The surface that this antibody Fv covers is built from helices and neighbouring loops, with exposed tryptophans and leucines lying among charged side chains. It belongs to a DUF982 domain-containing protein from Mesorhizobium.

Target sequence: MNDKMFPRPIRLKFAPERERVVRSAWEGLECLGDWPAGQGRQYRAALRSCRDALDGWTPAEKAMRAMIDAAREARILQ

Starting Fv: VH: QVQLVQSGAEVKKPGSSVKVSCKASGYTFRRLEISWVRQAPGQGLEYLGYILIVVGFTNYNEKFKGRVTITADKSTSTAYMELSSLRSEDTAVYYCARSNYGTPESVGFAVWGQGTMVTVSS VL: DVVMTQSPLSLPVTLGQPASISCRSSQSLPQTLGGSRLNWFQQRPGQSPRRLIYKVSNRSSGVPDRFSGSGSGTDFTLKISRVEAEDVGVYYCMQYDHDPATFGQGTKLEIK

Predicted structure:
Amino acid sequence: MNDKMFPRPIRLKFAPERERVVRSAWEGLECLGDWPAGQGRQYRAALRSCRDALDGWTPAEKAMRAMIDAAREARILQ
Amino acid sequence: QVQLVQSGAEVKKPGSSVKVSCKASGYTFRRLEISWVRQAPGQGLEYLGYILIVVGFTNYNEKFKGRVTITADKSTSTAYMELSSLRSEDTAVYYCARSNYGTPESVGFAVWGQGTMVTVSS
Amino acid sequence: DVVMTQSPLSLPVTLGQPASISCRSSQSLPQTLGGSRLNWFQQRPGQSPRRLIYKVSNRSSGVPDRFSGSGSGTDFTLKISRVEAEDVGVYYCMQYDHDPATFGQGTKLEIK
């Protein structure tokens, strides 16, 4: 699988003792599978953006930005 | 090599439900997207929906108005499509098809199951 | 829904001659890296569909080079440079850029 690396990693804090560093579109999808919030608007945009980046549709930076927005929505962005 | 093997033919009465299985082998199941397509006798192909295995996210064709449910069991590498409130026009061959993420060649229904005939008759 | 319209719906062809199938979408399919989300499938009699072409112009593994795809925007074409007996079947285009994915009506290719 040709993963798509983010321009920079993002750090998510799911709980005080559970942090994840997300470096790629695939890692983004994996984290979205364990997401604490329900299906909000930014969560769905992140799913599409990570999928589009993996398909070669859009740059990985767009997926990174979508993941940041979803993490902010879920209040897990560091 | 990836293979999709579907469950056998079904005969159903109107108003009942059918659940068709699609077992994937030869690839990491969680990296798949499984889509479902049907074909009524003598007709074209009609899309039903998909599931992203890694996330469990599903998306459905609104035409079916919530009659379709797509699920997956990661422990058996099997996806399922259930169609409820069956009527005679649901008589069709039901196919699963898969995409893998991360390569352009693997997208867009790259591999298809053998099909499952579902007959709805009174 | 995006409507995919194929032409012709019936395509009788003499062995060894070229064939061309048109597919038009009711909405533009954006050009992206690697092509638009437009695929072509072949369904031989009694068989499951088989992908021939992905993202407009890329041949799937094992597909003979006599098959080629082209197009952009709303207009797409599948060409067979020299039709062989094994090419008999129904050909479908499909877009998967807009939800839901939709197929053309199919083009039945026959040897005359």
């Amino acid at each position: 699988m040709n993963d798509k690396m983010f321009p920079r990693p993002i750090r998510l804090k799911f709980a005080p003792e559970r942090e994840r560093v997300v470096r790629s579109a695939w890692e983004g999808l994996e984290c979205l599978g364990d997401w604490p919030a329900g299906q909000g608007r930014q969560y769905r945009a992140a799913l599409r953006s990570c999928r589009d980046a993996l398909d070669g549709w859009t740059p990985a930076e767009k997926a990174m930005r979508a993941m940041i927005d979803a993490a902010r929505e879920a209040r897990i962005l560091q | 090599q990836v293979q999709l093997v579907q469950s056998g033919a079904e005969v159903k009465k109107p108003g009942s439900s059918v659940k068709v299985s699609c077992k994937a082998s030869g690839y990491t199941f969680r990296r798949l997207e499984i889509s479902w397509v049907r074909q009524a006798p003598g007709q074209g192909l009609e899309y039903l929906g998909y599931i992203l295995i890694v996330v469990g996210f599903t998306n459905y064709n609104e035409k079916f108005k919530g009659r379709v449910t797509i699920t997956a069991d990661k422990s058996t590498s099997t996806a399922y499509m259930e169609l409820s409130s069956l009527r005679s026009e649901d008589t069709a061959v039901y196919y699963c098809a898969r995409s893998n993420y991360g390569t352009p060649e693997s997208v867009g229904f790259a591999v298809w199951g053998q099909g499952t005939m579902v007959t709805v008759s009174s | 829904d995006v409507v995919m319209t194929q032409s012709p719906l019936s395509l009788p062809v003499t062995l060894g001659q070229p064939a061309s199938i048109s597919c038009r979408s009711s909405q533009s399919l954006p050009q992206t890296l690697g092509g638009s989300r437009l695929n072509w499938f072949q369904q031989r009699p009694g068989q499951s569909p088989r992908r021939l072409i992905y993202k407009v112009s890329n041949r799937s593994s094992g597909v003979p080079d006599r098959f080629s795809g082209s197009g952009s925007g709303t207009d797409f074409t599948l060409k067979i440079s020299r039709v062989e007996a094994e090419d008999v079947g129904v050909y479908y285009c499909m877009q998967y850029d807009h939800d839901p994915a939709t197929f053309g009506q199919g083009t039945k290719l026959e040897i005359k």

Binder residues carry the prefix H: for the heavy chain or L: for the light chain, and target residues have none. Numbering runs sequentially along each chain, not by an antibody scheme. All structures and binding effects here come from calculation rather than experiment.

In the starting design, H:V54, H:V55 and H:F57 of CDR-H2 cover a helical patch around W26, L29 and L47. Salt bridges join H:R30 to E30, H:E33 to R51 and L:R37 to D52, and the light chain gathers around the loop residue W57.

The first variant, H:V55Y in CDR-H2, is predicted to impair binding severely. Valine rests against L29, G33 and L47, whereas with tyrosine the model cannot place the antibody reliably. The ring is probably too large for a spot so close to the helix, and valine stays.

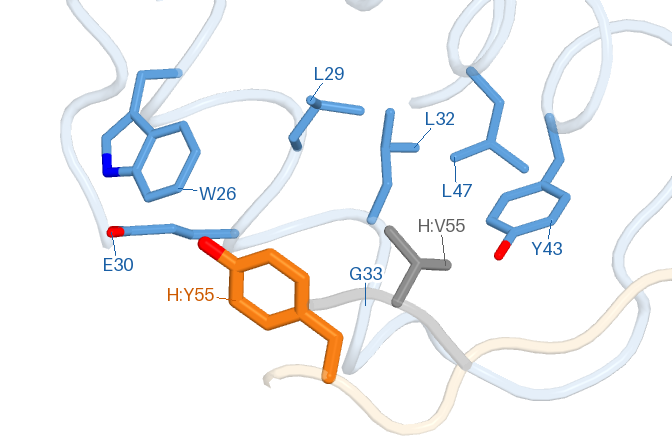
H:V55Y near L29, G33 and L47, with the old side chain in gray, the new one in orange and target residues in blue. Only one of the repeated predictions is pictured each time, with dashes for its possible hydrogen bonds; the discussion ignores those that don't recur across predictions.

Pairing H:F57L in CDR-H2 with H:G102I in CDR-H3 sends computed binding sharply down. Beforehand, the phenylalanine touches L47 and the glycine forms a backbone-to-backbone hydrogen bond with N2. The variant yields no trustworthy complex. Loss of the ring, crowding at the glycine site or both could be responsible, and neither mutation is kept.

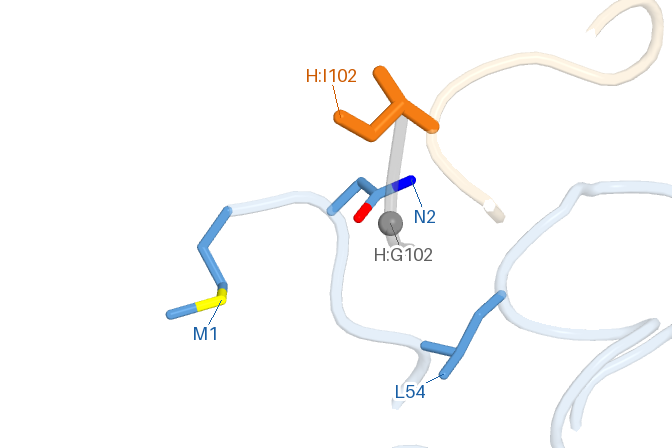
The H:G102I site with target residues M1, N2 and L54.

H:Y101I, in CDR-H3, comes out far ahead in the prediction. Tyrosine lies against W26, R51 and L54, while isoleucine keeps the hydrophobic partners W26 and L54 and gives up R51. A compact aliphatic side chain seems to fit here better than a long phenol, and may leave R51 more room for its other partners. This variant becomes the best design so far.

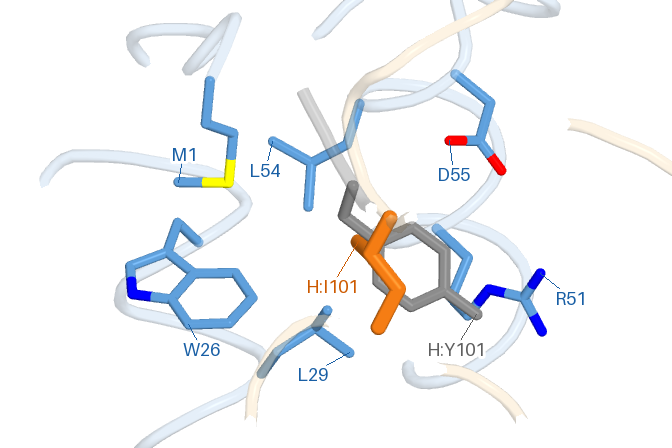
H:Y101I among W26, R51 and L54.

At the same position, H:I101Q has a negative predicted effect. Isoleucine's packing against W26 and L54 gives way to glancing contacts with these and nearby residues, and H:F57 loses touch with Y43 and R44. A flexible polar amide is presumably a poor match for tryptophan and leucine, so being smaller than tyrosine is not enough. Isoleucine is retained.

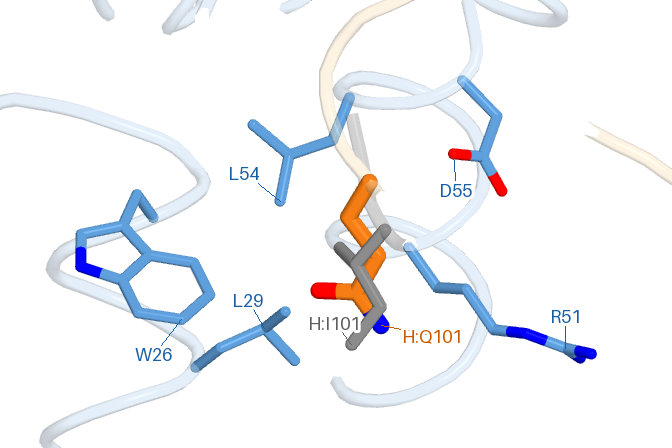
H:I101Q beside W26, L29, R51, L54 and D55.

With H:L52E in CDR-H2, the antibody is much less likely to bind, by the model. Leucine leans on R51, and glutamate replaces that contact with a salt bridge. Why does the charge pair not help? R51 already has a partner in H:E33, and another carboxylate may cost more to strip of water than it repays. The mutation is dropped.

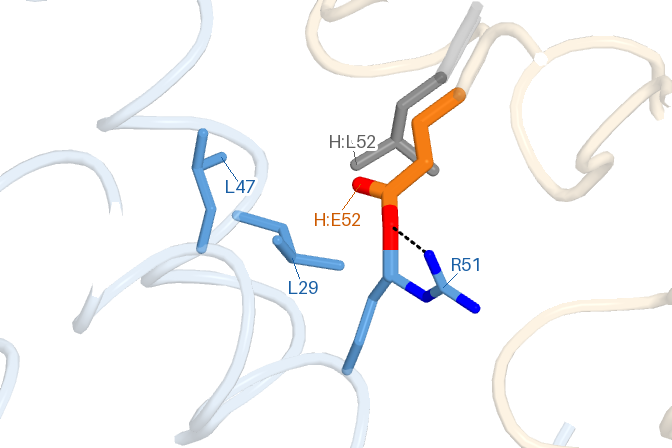
H:L52E shown with L29, L47 and R51.

The next variant combines H:T103F in CDR-H3 with L:Y96H in CDR-L3, and computed binding is about unchanged. Threonine only grazes D55, whereas phenylalanine reaches M1; meanwhile histidine loses the tyrosine's contact with W57. A gain may cancel a loss, or both may be unimportant. Neither mutation is carried forward.

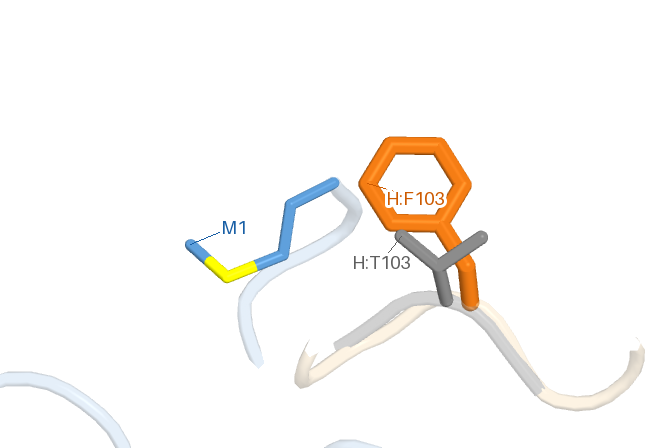
H:T103F and the target's M1.

L:L33Y, in CDR-L1, comes out level in the prediction. Like leucine, tyrosine lies along W57, T58 and P59 and makes a backbone hydrogen bond with the backbone of W57. Elsewhere H:I101 picks up L29, to no evident benefit. The ring appears to do only what leucine already does, and leucine stays.

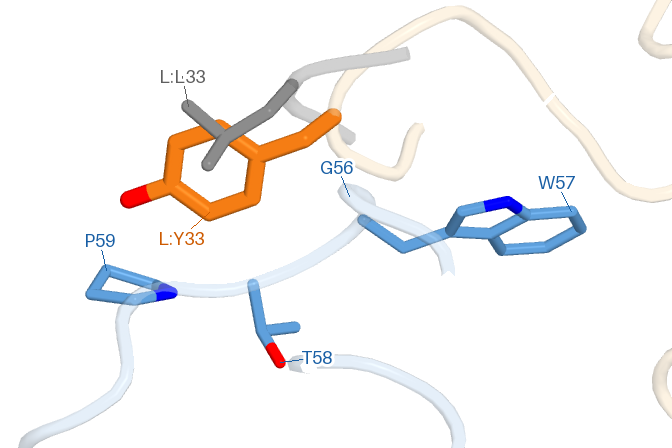
L:L33Y alongside the target loop from G56 to P59.

Together, H:L52I in CDR-H2 and H:S106L in CDR-H3 are predicted to improve binding. Isoleucine preserves the contact with R51 and adds L47, while neither serine nor leucine at H:106 touches the target steadily. A better fit of the branched isoleucine is a plausible explanation, but an indirect effect on CDR-H3 cannot be excluded. Both mutations join H:Y101I in the best design so far.

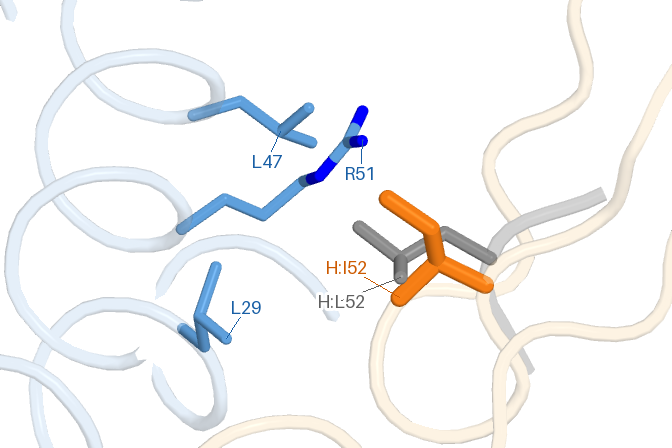
H:L52I with L29, L47 and R51 around it.

For H:I52E, the predicted effect is strongly negative. Isoleucine sits against L47 and R51, but no dependable binding arrangement emerges with glutamate. Since glutamate fares badly in place of either leucine or isoleucine, this site seems to need a nonpolar side chain despite the nearby positive charge. H:I52 remains.

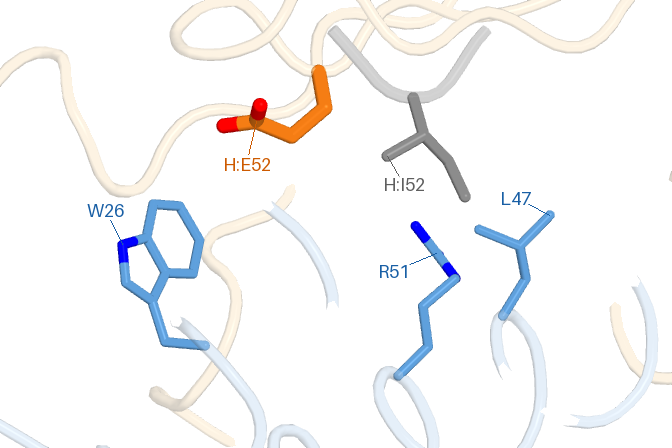
H:I52E in relation to W26, L47 and R51.

H:V55N makes little difference to computed binding. Valine, here touching L29, L32, G33 and L47, is exchanged for an asparagine that hydrogen-bonds to the backbone of L29. Elsewhere, H:F57 loses R44, and L:L33 loses T58 and its backbone bond to W57. A modestly sized polar residue is apparently tolerated, perhaps because its hydrogen bond offsets the losses. The design keeps valine.

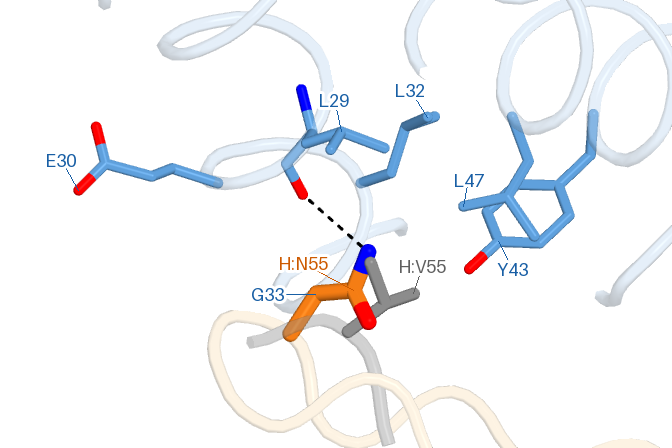
H:V55N next to L29, L32, G33 and L47.

A variant carrying both H:I52P and H:V54I falls far behind in the prediction. Proline holds neither of isoleucine's contacts, L47 and R51, and nearby H:V55 parts from G33. At H:54, isoleucine meets W26, L29 and E30 just as valine does. Suspicion therefore falls on proline, which may also distort CDR-H2, although the pair does not isolate it. Both are discarded.

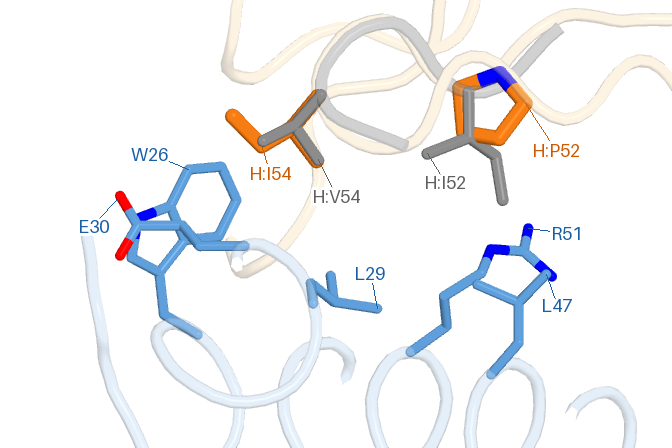
H:I52P and H:V54I with W26, L29, E30, L47 and R51.

On its own, H:F57L is predicted to impair binding greatly. The phenyl ring spans Q39, R44 and L47, whereas leucine touches G33 and L47. Its neighbours suffer too: H:V54 loses E30 and H:V55 loses L32 and L47, although H:V107 gains W57. The broad ring probably helps seat the whole CDR-H2 loop, and it is kept. This mutation could account for the earlier result with H:G102I, whose own effect remains unknown.

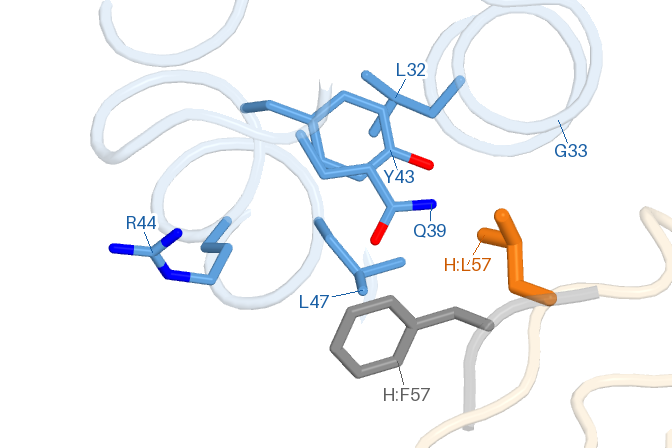
H:F57L amid G33, Q39, R44 and L47.

Computed binding holds roughly steady with H:V107G in CDR-H3. Valine rests on D55, and glycine makes no lasting contact with the target. Contact between a small hydrophobic group and a charged aspartate seems to be worth little here. The best design so far is unchanged.

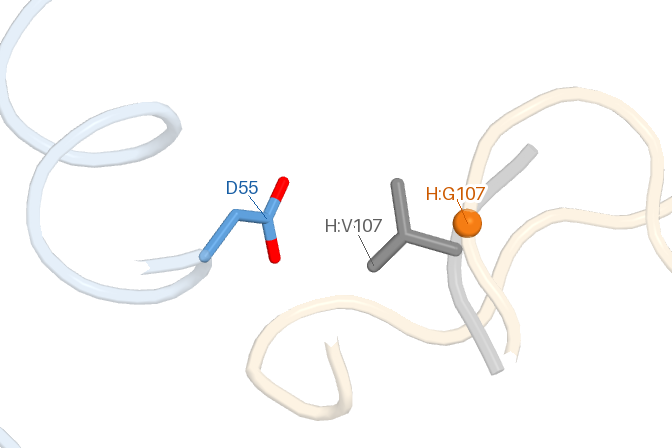
H:V107G and the target's D55.

The predicted effect of L:T32P, in CDR-L1, is neutral. Proline meets W57 as threonine does, but L:L33 loses its backbone bond to W57 and its contact with P59, and L:Y96 slips off W57. This part of the interface appears able to absorb some rearrangement. Threonine is left in place.

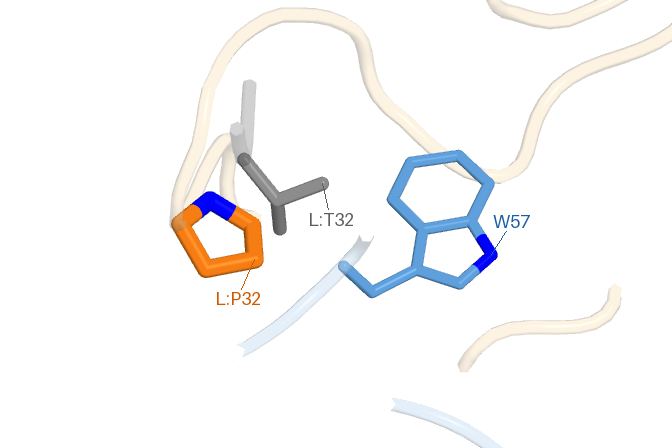
L:T32P beside W57.

H:V55W makes the antibody far less likely to bind, according to the model. Instead of valine's partners L29, L32, G33 and L47, tryptophan contacts W26, L29 and E30. The salt bridge from H:R30 to E30 disappears, as do the contacts of H:I52 with R51 and H:V54 with E30, and a new hydrogen bond from H:R31 to the N2 backbone does not compensate. As with tyrosine, excess bulk is the likely cause, here seemingly pushing the antibody into a different position. The variant is set aside.

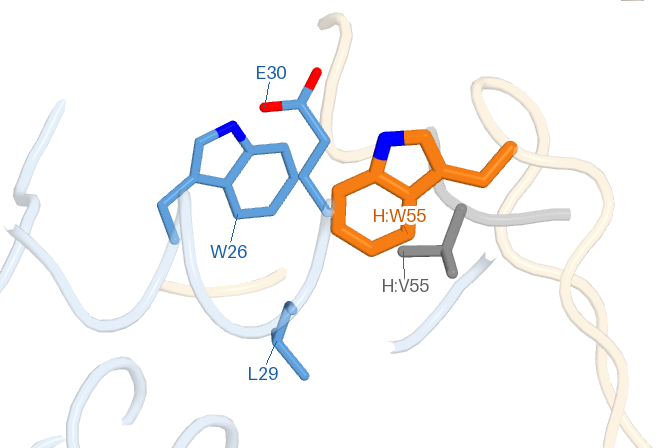
H:V55W near W26, L29 and E30, with the old binder superimposed on the new pose.

With L:L33R, the prediction hardly moves. Arginine still touches W57, but lacks leucine's backbone hydrogen bond and its contacts with T58 and P59. Leucine, tyrosine and arginine thus fare alike, suggesting that quite different side chains can cover this part of the tryptophan. Leucine is carried on.

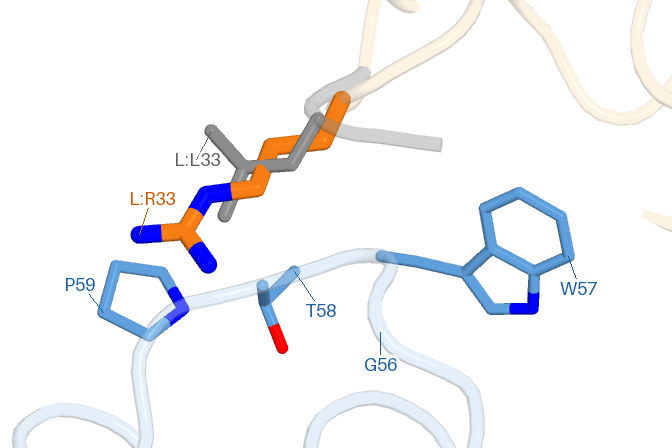
L:L33R with G56, W57, T58 and P59.

H:T103I leaves computed binding about where it is. Threonine brushes M1 and D55, and isoleucine only skims D55. The position appears too peripheral for extra hydrophobicity to matter, in keeping with the earlier phenylalanine variant, and threonine stays.

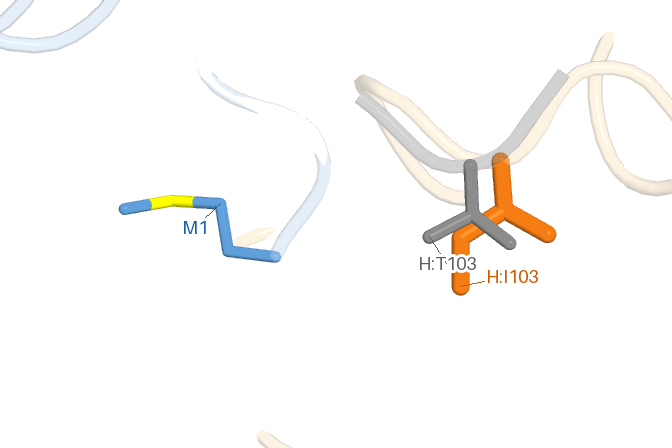
H:T103I shown with M1.

H:V55A comes out ahead in the prediction. Where valine presses against L29, L32, G33 and L47, alanine makes only light contact with L29, G33, Y43 and L47. Hydrogen bonds from H:Y50 to R51 and from the L:D97 backbone to R48 are lost, but so is a close approach between the positive charges of L:R37 and R48. The contacts alone do not clearly explain the gain. Relief of crowding would fit the poor results with large rings, and reduced repulsion may contribute. Alanine is adopted.

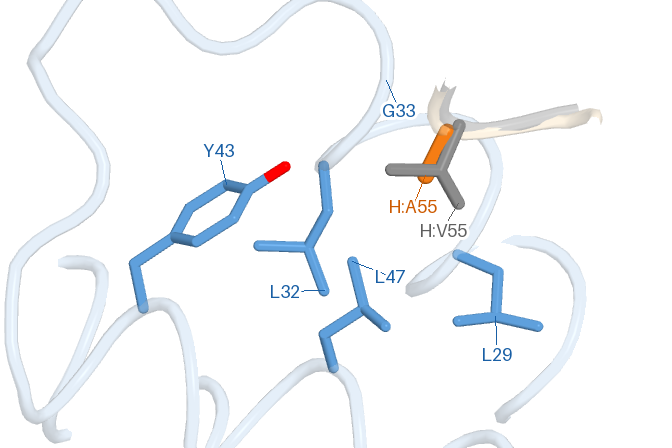
H:V55A facing L29, L32, G33, Y43 and L47.

The best design overall carries H:L52I, H:V55A, H:Y101I and H:S106L, with the light chain unchanged. Its computed binding is far better than that of the starting design, and its interface is modelled with confidence.

Final Fv: VH: QVQLVQSGAEVKKPGSSVKVSCKASGYTFRRLEISWVRQAPGQGLEYLGYIIIVAGFTNYNEKFKGRVTITADKSTSTAYMELSSLRSEDTAVYYCARSNIGTPELVGFAVWGQGTMVTVSS VL: DVVMTQSPLSLPVTLGQPASISCRSSQSLPQTLGGSRLNWFQQRPGQSPRRLIYKVSNRSSGVPDRFSGSGSGTDFTLKISRVEAEDVGVYYCMQYDHDPATFGQGTKLEIK

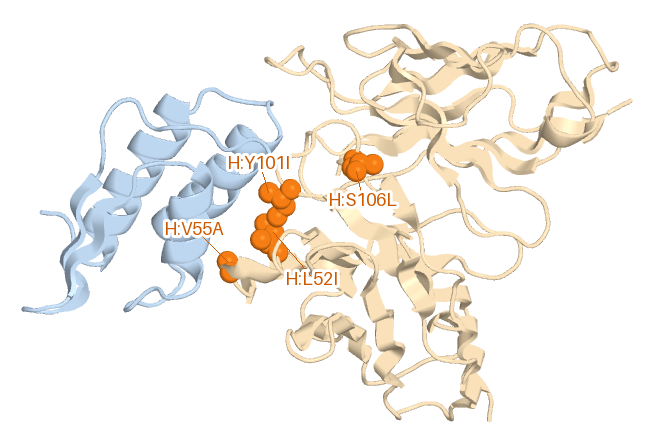
The whole final complex, with the target in pale blue, the binder in pale orange and side chains that differ from the start as orange spheres.

Against this target, the predictions favor well-fitted nonpolar side chains on the heavy-chain loops facing the helices. H:57 does best with phenylalanine, whose ring lies across Y43, R44 and L47 in the final complex. H:101 prefers a compact hydrophobic residue, isoleucine, beside L54. H:52 suits leucine or isoleucine against R51, with isoleucine's advantage seen only alongside H:S106L. H:55 should be small, with alanine the best of those tried, while H:V54 covers W26, L29 and E30.

Around this core, the favored design retains the salt bridges to E30, R51 and D52, the backbone bond from H:G102 to N2, and the light-chain cluster around W57, though no variant isolates the worth of those bridges or that bond. The mutations tried in the light chain and at H:103 and H:107 bring little predicted change. What the predictions warn against is a large ring at H:55, glutamate and probably proline at H:52, tyrosine or glutamine at H:101, and trading the ring at H:57 for leucine.